# Antibody variants against a DUF370 domain-containing protein

Target, a DUF370 domain-containing protein from Eubacteriales: MFLHIGGDVVVPIKNVIAIMDLESTTLSKDTRDFLAIAEEEGFIENISDDIPKSFIITEIDKKSKIYLSPISSTTLQKRSGFIDGISNVK

Starting Fv, with heavy (HC) and light (LC) chains each numbered sequentially: VH: EVQLVESGGGLVQPGGSLRLSCAASGFKSKFAYMNWVRQAPGKGLEWVGQILIFGKRSTTHYAESVKGRFTISRDDSKNSLYLQMNSLKTEDTAVYYCARANYFKPGRFQYWGQGTTVTVSS VL: DIVMTQTPLSLSVTPGQPASISCKSSQSLEDEIAQTKLNWVLQKPGQSPQRLIYEVSDRASGVPDRFSGSGSGTDFTLKISRVEAEDVGVYYCMQGLEGFTFGQGTKLEIK

Predicted starting complex, target first:
């Protein structure tokens, strides 16, 4: 079972750890700090040239990768079946 | 190995034009803020302008002192950044540095080039 | 326009002694999510500028722990607990709230 995350990119749903919002009006200091470190460490992959709306944390063969997607986190959560199971929801 | 190399400096008369280049290599991220910063002889640092590199999109911002005269552009095929300087004044005499900032934290100027010298003199 | 004012403009320090550099902004550097957009940059003699401290107090990679930053609002301080010969250079504060503006620089020398 695969999740389409933008452009020509699909990921196995089993490898998705979290689907997070990235729109600028909701971005917390902790999220910015996390993504700044992730970029410096080379974990970030850009899916398209469009402004990203979400980021997807994945793990494949014990390797972490973070995709920046132009698709909203809400849309991706609906596609994946992550309705109440998304991480960082209280 | 990450690297920024400026070039294109030289001597030019007031009212003239000059194009500076900044060649970037070794960076894994496609997204960045790229900045031009200058330093007049014996003086401090002055920010000139910035370009947000966002895939094939880019957005530019300039200091008031250069707005309308300077233009930042990019050439993805050469992984290069340009500063087109028009209507040059003697006050534009400086060493020009390019600096790469983190996309998520634009004030984090993490990498600097060696600089290229521009002299505007009659 | 945000004005950045550094004091002192020149500082002569005996090796092993502390140094302190003040930076004041004409308005608060805190953004709408409580991030403070004050950074410090070092330029050693004959070299390009180099990263030092981000966001008041976050040391850049490779910066020794004898460097520390503090402050809030409009008043910021860079401290060097024990000055070494390699610390010679010009220290600039920089605001990143509205464009970028550097202070005048503080030249640190060894006496």

Every structure and effect reported here is a computed prediction, not a measurement.

## The heavy-chain loops

Problem 1. Is HC F104G predicted to be deleterious to binding?

Solution. Yes, it is deleterious, so the starting design remains the baseline. In CDR-H3, HC Phe104 rests against target Leu35, Ala36, Glu39 and Ile44. Glycine has no side chain to cover this largely nonpolar patch, a likely reason for the loss, although the variant cannot be placed reliably on the target.

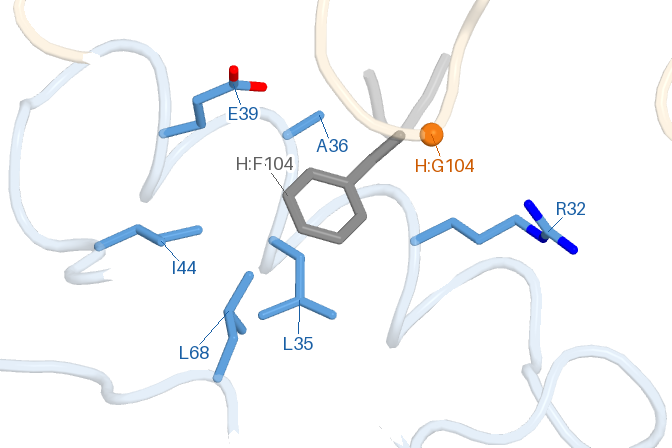
HC F104G overlaid on the baseline pose near target Leu35, Ala36 and Ile44, with the old side chain gray, the new residue orange and target residues blue. The close-ups each come from a single predicted structure, whose polar contacts are dashed; the description keeps to bonds found in a majority of the models.

Problem 2. Imagine a design that differs from the baseline only by HC K30E. How would its affinity compare?

Solution. Its predicted affinity is lower. HC Lys30, in CDR-H1, touches target Asn46, while the glutamate's position is uncertain. Reversing the charge plausibly causes repulsion from this acidic stretch of the target.

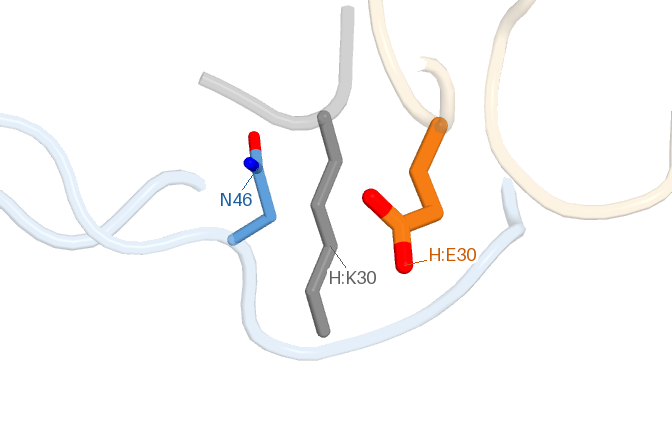
HC K30E overlaid on the baseline pose beside target Asn46.

Problem 3. Assume HC F104R is introduced. Is binding predicted to drop?

Solution. Yes, sharply. No dependable pose emerges, but arginine would put a charge where the phenyl ring meets target Leu35, Ala36 and Ile44. Burying it probably costs more than nearby target Glu39 could repay.

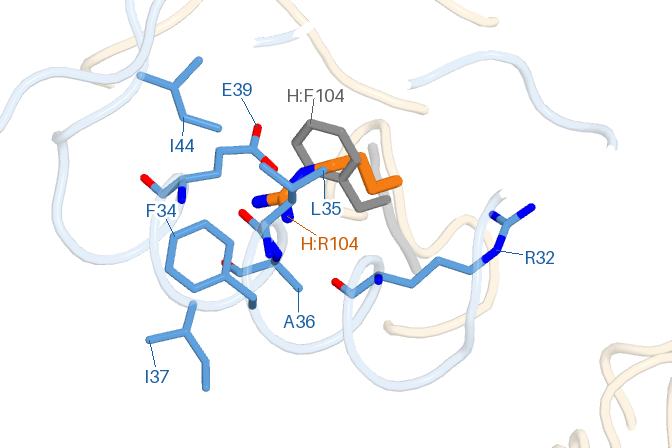
HC F104R overlaid on the baseline pose near target Leu35, Ala36, Glu39 and Ile44.

Problem 4. How would binding shift if the binder took on HC G55H + F104Y?

Solution. It is expected to weaken. HC Gly55, in CDR-H2, only grazes target Asp49. Histidine adds bulk there, and tyrosine brings a hydroxyl to the nonpolar patch under HC Phe104. Either swap could be responsible, and the pose is too uncertain to say more.

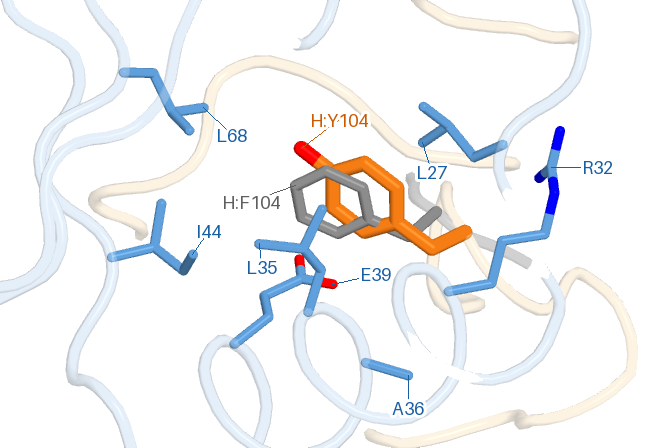
HC F104Y near target Leu35, Ala36, Ile44 and Leu68.

Problem 5. Is the HC N102D variant a stronger binder?

Solution. No, it is predicted to be much weaker. HC Asn102, in CDR-H3, hydrogen-bonds to target Glu39 and the backbone of target Ala36. Aspartate lacks the amide donor and would set a negative charge beside that glutamate. This may explain the loss, though the variant has no reliable pose.

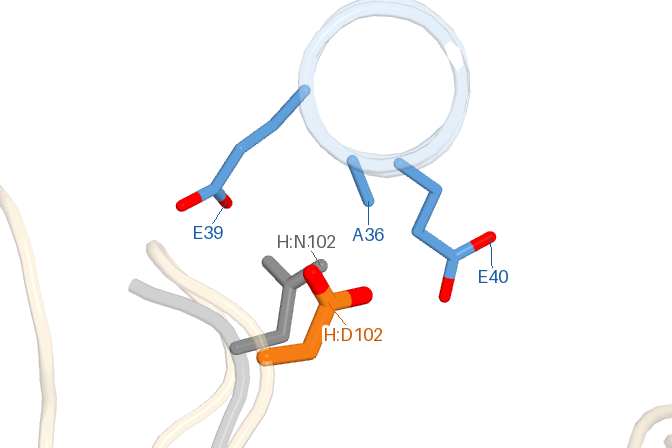
HC N102D overlaid on the baseline pose near target Ala36, Glu39 and Glu40.

Problem 6. Would HC K56N count as an affinity-maturing swap?

Solution. No, predicted affinity stays flat and the baseline stands. Lysine and asparagine alike only skim target Asp49 from CDR-H2. Elsewhere, HC Phe31 leaves target Asn46 and LC Gln35 leaves target Lys29, at no evident cost.

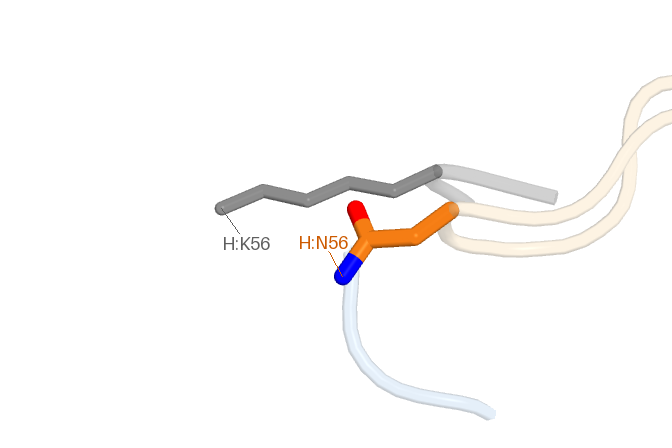
HC K56N, with the baseline binder overlaid on the new pose and no target residue close enough to draw.

Problem 7. Is HC F31R + F54L deleterious to binding?

Solution. No, it is predicted to be highly advantageous, and it becomes the baseline. In CDR-H1, HC Phe31 lies against target Asn46, Pro52 and Leu68. Arginine keeps the contact with target Leu68, forms a salt bridge to Glu39 and hydrogen-bonds to Asn46, so its long stem and charged tip seem to suit this mixed surface. In CDR-H2, HC Leu54 covers target Ile51 and Pro52 as phenylalanine does.

Elsewhere, HC Arg57 bonds to the backbone of target Asp49, and LC Glu55 and LC Asp58 pair with target Lys29, while HC Asn102 loses its bond to target Glu39. The contacts point toward the new arginine, but the two swaps are not tested apart.

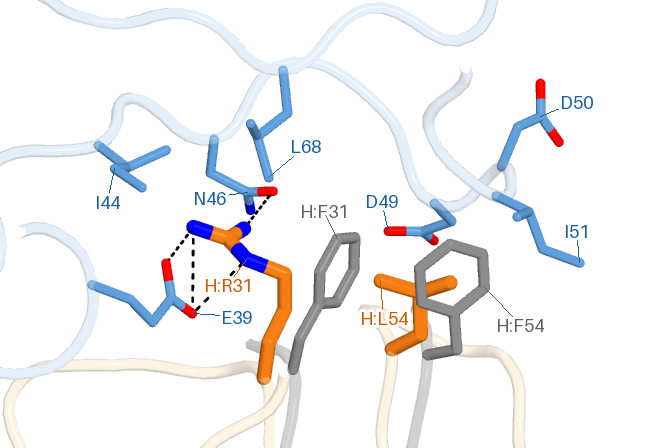
HC F31R + F54L near target Glu39, Asn46, Ile51 and Leu68.

## The base of CDR-H3

Problem 8. Imagine the baseline altered only by HC Q110E. How would its affinity compare?

Solution. Its modelled affinity is higher, and the swap is carried forward. HC Gln110 hydrogen-bonds to target Glu40, whereas glutamate makes no lasting contact, so the local chemistry does not explain the gain. The benefit may be indirect: the backbones of HC Lys30 and HC Arg31 now bond to target Glu39, and HC Arg31 also bonds to the backbone of target Ile44.

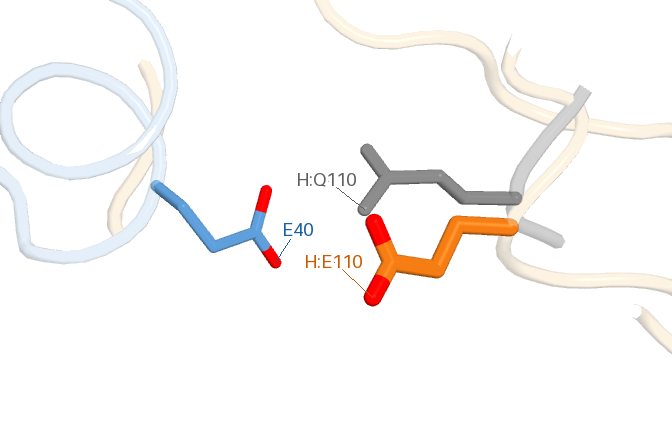
HC Q110E beside target Glu40.

Problem 9. Assume HC Y111N is introduced. Is binding predicted to drop?

Solution. Yes, the prediction is a drop. HC Tyr111 leans on target Glu40 and hydrogen-bonds to it, and asparagine is probably too short to do either. HC Arg100 and HC Asn102 engage that glutamate instead, apparently without making up the difference, and HC Lys28 loses its salt bridge to target Glu41.

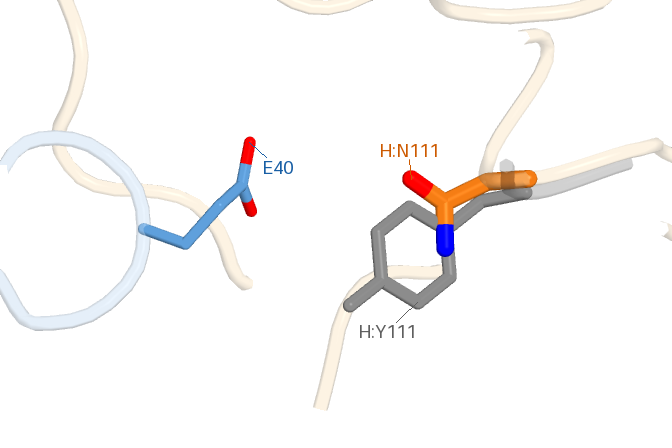
HC Y111N beside target Glu40.

## CDR-L1 and CDR-H1

Problem 10. How would binding shift if the binder took on LC Q35I?

Solution. It is not expected to shift, and the baseline stays. LC Gln35, in CDR-L1, touches and hydrogen-bonds to target Arg32. Isoleucine cannot form that bond and rests on target Lys29, which also regains a salt bridge with LC Glu55. The trade appears even.

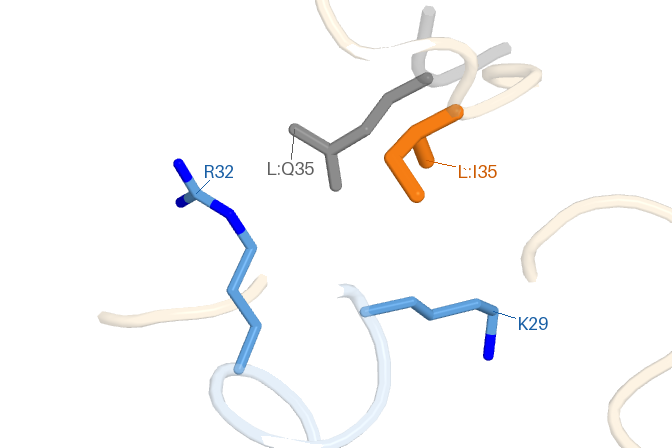
LC Q35I near target Lys29 and Arg32.

Problem 11. Is the HC R31D variant a stronger binder?

Solution. No, its computed binding is far weaker. HC Arg31 ties together target Glu39, Ile44, Asn46 and Leu68, but aspartate keeps only the hydrogen bond to Asn46. Short and negative, it can neither pair with the glutamate nor, it seems, reach the nonpolar residues.

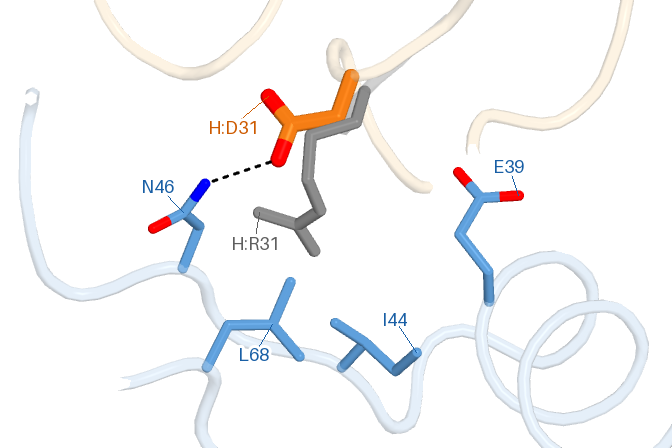
HC R31D near target Glu39, Ile44, Asn46 and Leu68.

## The target's Asp49 loop and helical face

Problem 12. Would HC L54H be considered affinity-maturing?

Solution. No, modelled affinity stays flat, so leucine remains. HC Leu54 contacts target Ile51, while histidine lies against target Asn46 and Pro52 and hydrogen-bonds to the asparagine. HC Arg31 also loses touch with target Leu68. Polar and nonpolar contacts appear to serve about equally here.

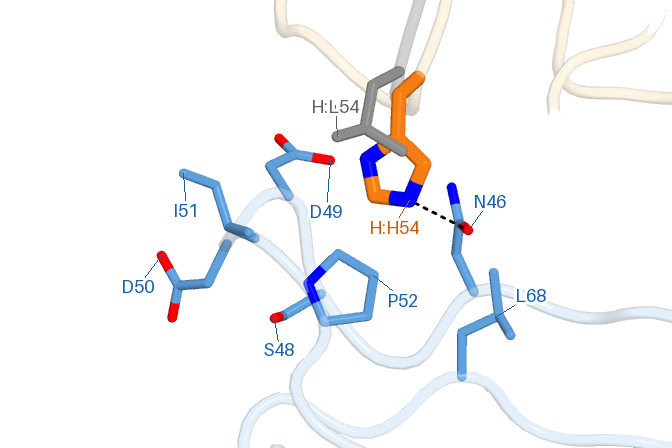
HC L54H near target Asn46, Ile51 and Pro52.

Problem 13. Is HC K105Y deleterious to binding?

Solution. No, it is predicted to be advantageous and joins the baseline. HC Lys105, in CDR-H3, forms a salt bridge with target Asp33 but sits close to the target's positive Lys29 and Arg32. Tyrosine hydrogen-bonds to that aspartate and lies along target Arg32 and Ala36. A neutral ring probably relieves the repulsion while keeping a polar link.

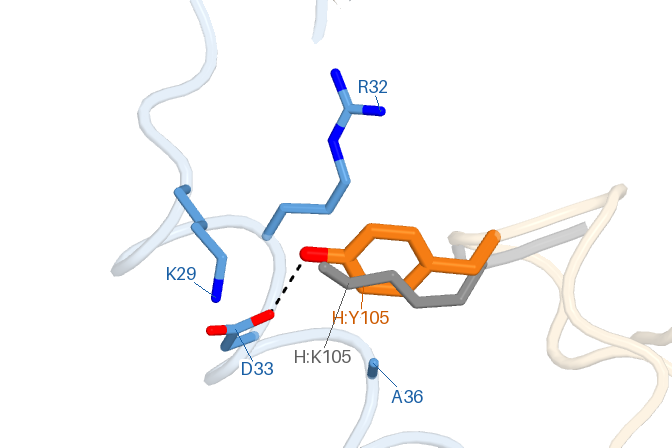
HC K105Y near target Lys29, Arg32, Asp33 and Ala36.

Problem 14. Imagine a design that differs from the baseline only by HC K56H. How would its affinity compare?

Solution. Predicted affinity is comparable, and lysine is retained. Both residues touch target Asp49 and bond to it through their backbone, which may be why the side chain matters little.

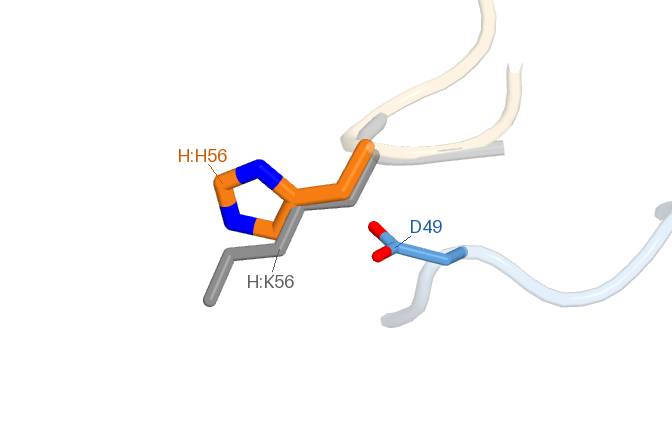
HC K56H beside target Asp49.

Problem 15. Assume HC G55R + Y111R is introduced. Is binding predicted to drop?

Solution. Yes, it is predicted to fall. Where glycine makes scant contact, HC Arg55 touches target Asn46 and hydrogen-bonds to target Ile47 and Asp49. However, HC Leu54 leaves target Ile51, and HC Arg57 loses its salt bridge to target Asp50. HC Arg111, despite its complementary charge, does not keep tyrosine's hold on target Glu40. Either site could account for the decline.

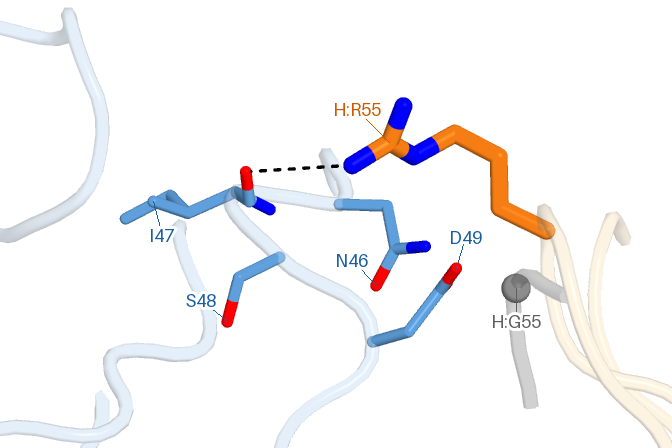
HC G55R near target Asn46, Ile47, Ser48 and Asp49.

Problem 16. How would binding shift with HC R31Y + R57S?

Solution. It is expected to weaken greatly. HC Tyr31 lies along target Ile44, Glu45 and Asn46 but lacks arginine's salt bridge to target Glu39. HC Ser57 merely touches target Asp49, giving up a bond to its backbone, the salt bridge to target Asp50 and contact with target Ile51. Removing two positive charges from an acidic surface is a plausible cause, though each swap's share is unknown.

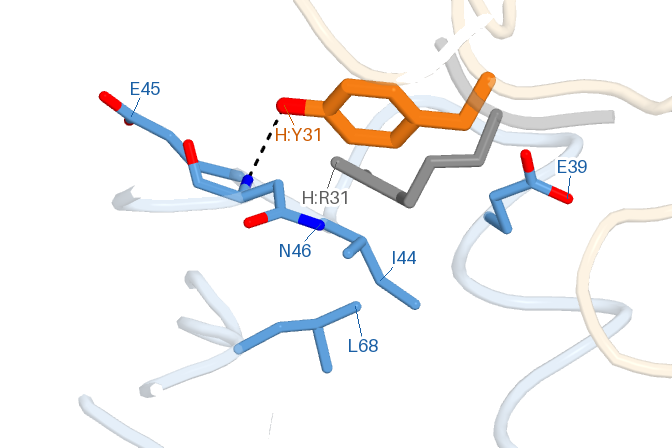
HC R31Y near target Glu39, Ile44, Glu45 and Asn46.

## The light-chain edge and neighbouring CDR-H3

Problem 17. Is the LC I33V variant a stronger binder?

Solution. No, it is predicted to bind about as well, and isoleucine stays. In CDR-L1, LC Ile33 touches target Ser24 and Thr25. The smaller valine reaches only the threonine, suggesting that the serine contact adds little.

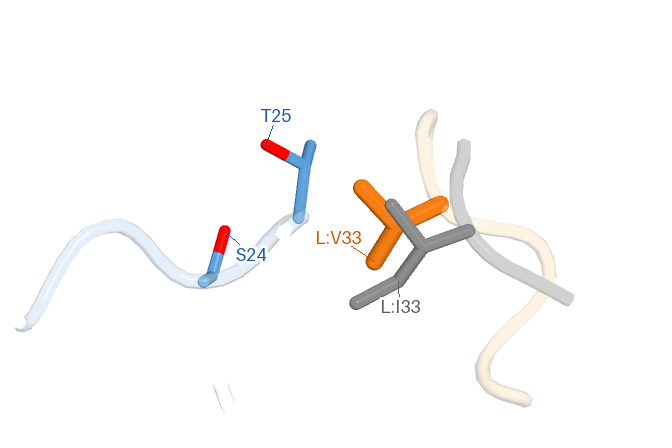
LC I33V near target Ser24 and Thr25.

Problem 18. Would HC Y105K + LC D58S count as affinity-maturing?

Solution. No, it erodes predicted affinity. HC Lys105 trades tyrosine's hydrogen bond to target Asp33 for a salt bridge, but again places a positive charge near target Lys29. In CDR-L2, serine removes the salt bridge from LC Asp58 to that same target lysine. Problem 13 suggests that the HC reversal contributes, while the LC swap is never tested alone.

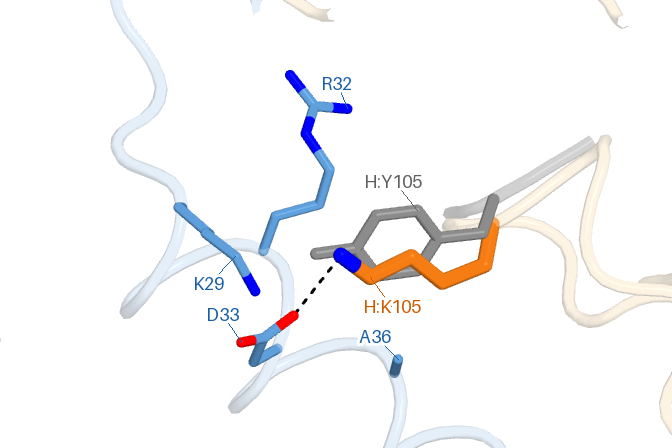
HC Y105K near target Lys29, Arg32, Asp33 and Ala36.

## The whole interface

The best design is that of Problem 13, which carries HC F31R + F54L + K105Y + Q110E and is predicted to bind far better than the start.

Its sequence: VH: EVQLVESGGGLVQPGGSLRLSCAASGFKSKRAYMNWVRQAPGKGLEWVGQILILGKRSTTHYAESVKGRFTISRDDSKNSLYLQMNSLKTEDTAVYYCARANYFYPGRFEYWGQGTTVTVSS VL: DIVMTQTPLSLSVTPGQPASISCKSSQSLEDEIAQTKLNWVLQKPGQSPQRLIYEVSDRASGVPDRFSGSGSGTDFTLKISRVEAEDVGVYYCMQGLEGFTFGQGTKLEIK

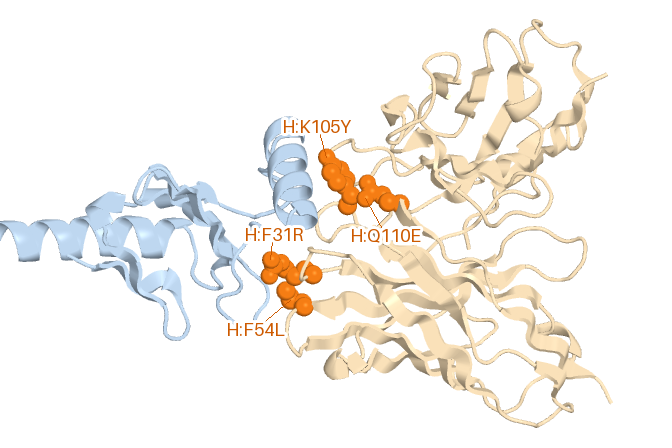
The final complex, with the target pale blue, the binder pale orange and side chains that differ from the start as orange spheres.

The predictions favor positive side chains in CDR-H1 and CDR-H2, facing the target's acidic stretch from Glu39 to Asp50. HC Arg31 is the clearest case, supported by HC Lys30 and, less certainly, HC Arg57. In CDR-H3 they favor neutral residues: HC Phe104 on the nonpolar patch, the amide of HC Asn102 at target Ala36, HC Tyr105 beside target Arg32 and Asp33, and HC Tyr111 on target Glu40. Glutamate is preferred to glutamine at HC 110, for reasons its own contacts do not reveal.

HC 54, HC 56, LC 33 and LC 35 tolerate the single swaps tried. The predictions disfavor acidic residues at HC 30, 31 and 102, glycine or arginine at HC 104, lysine at HC 105, and loss of the tyrosine at HC 111.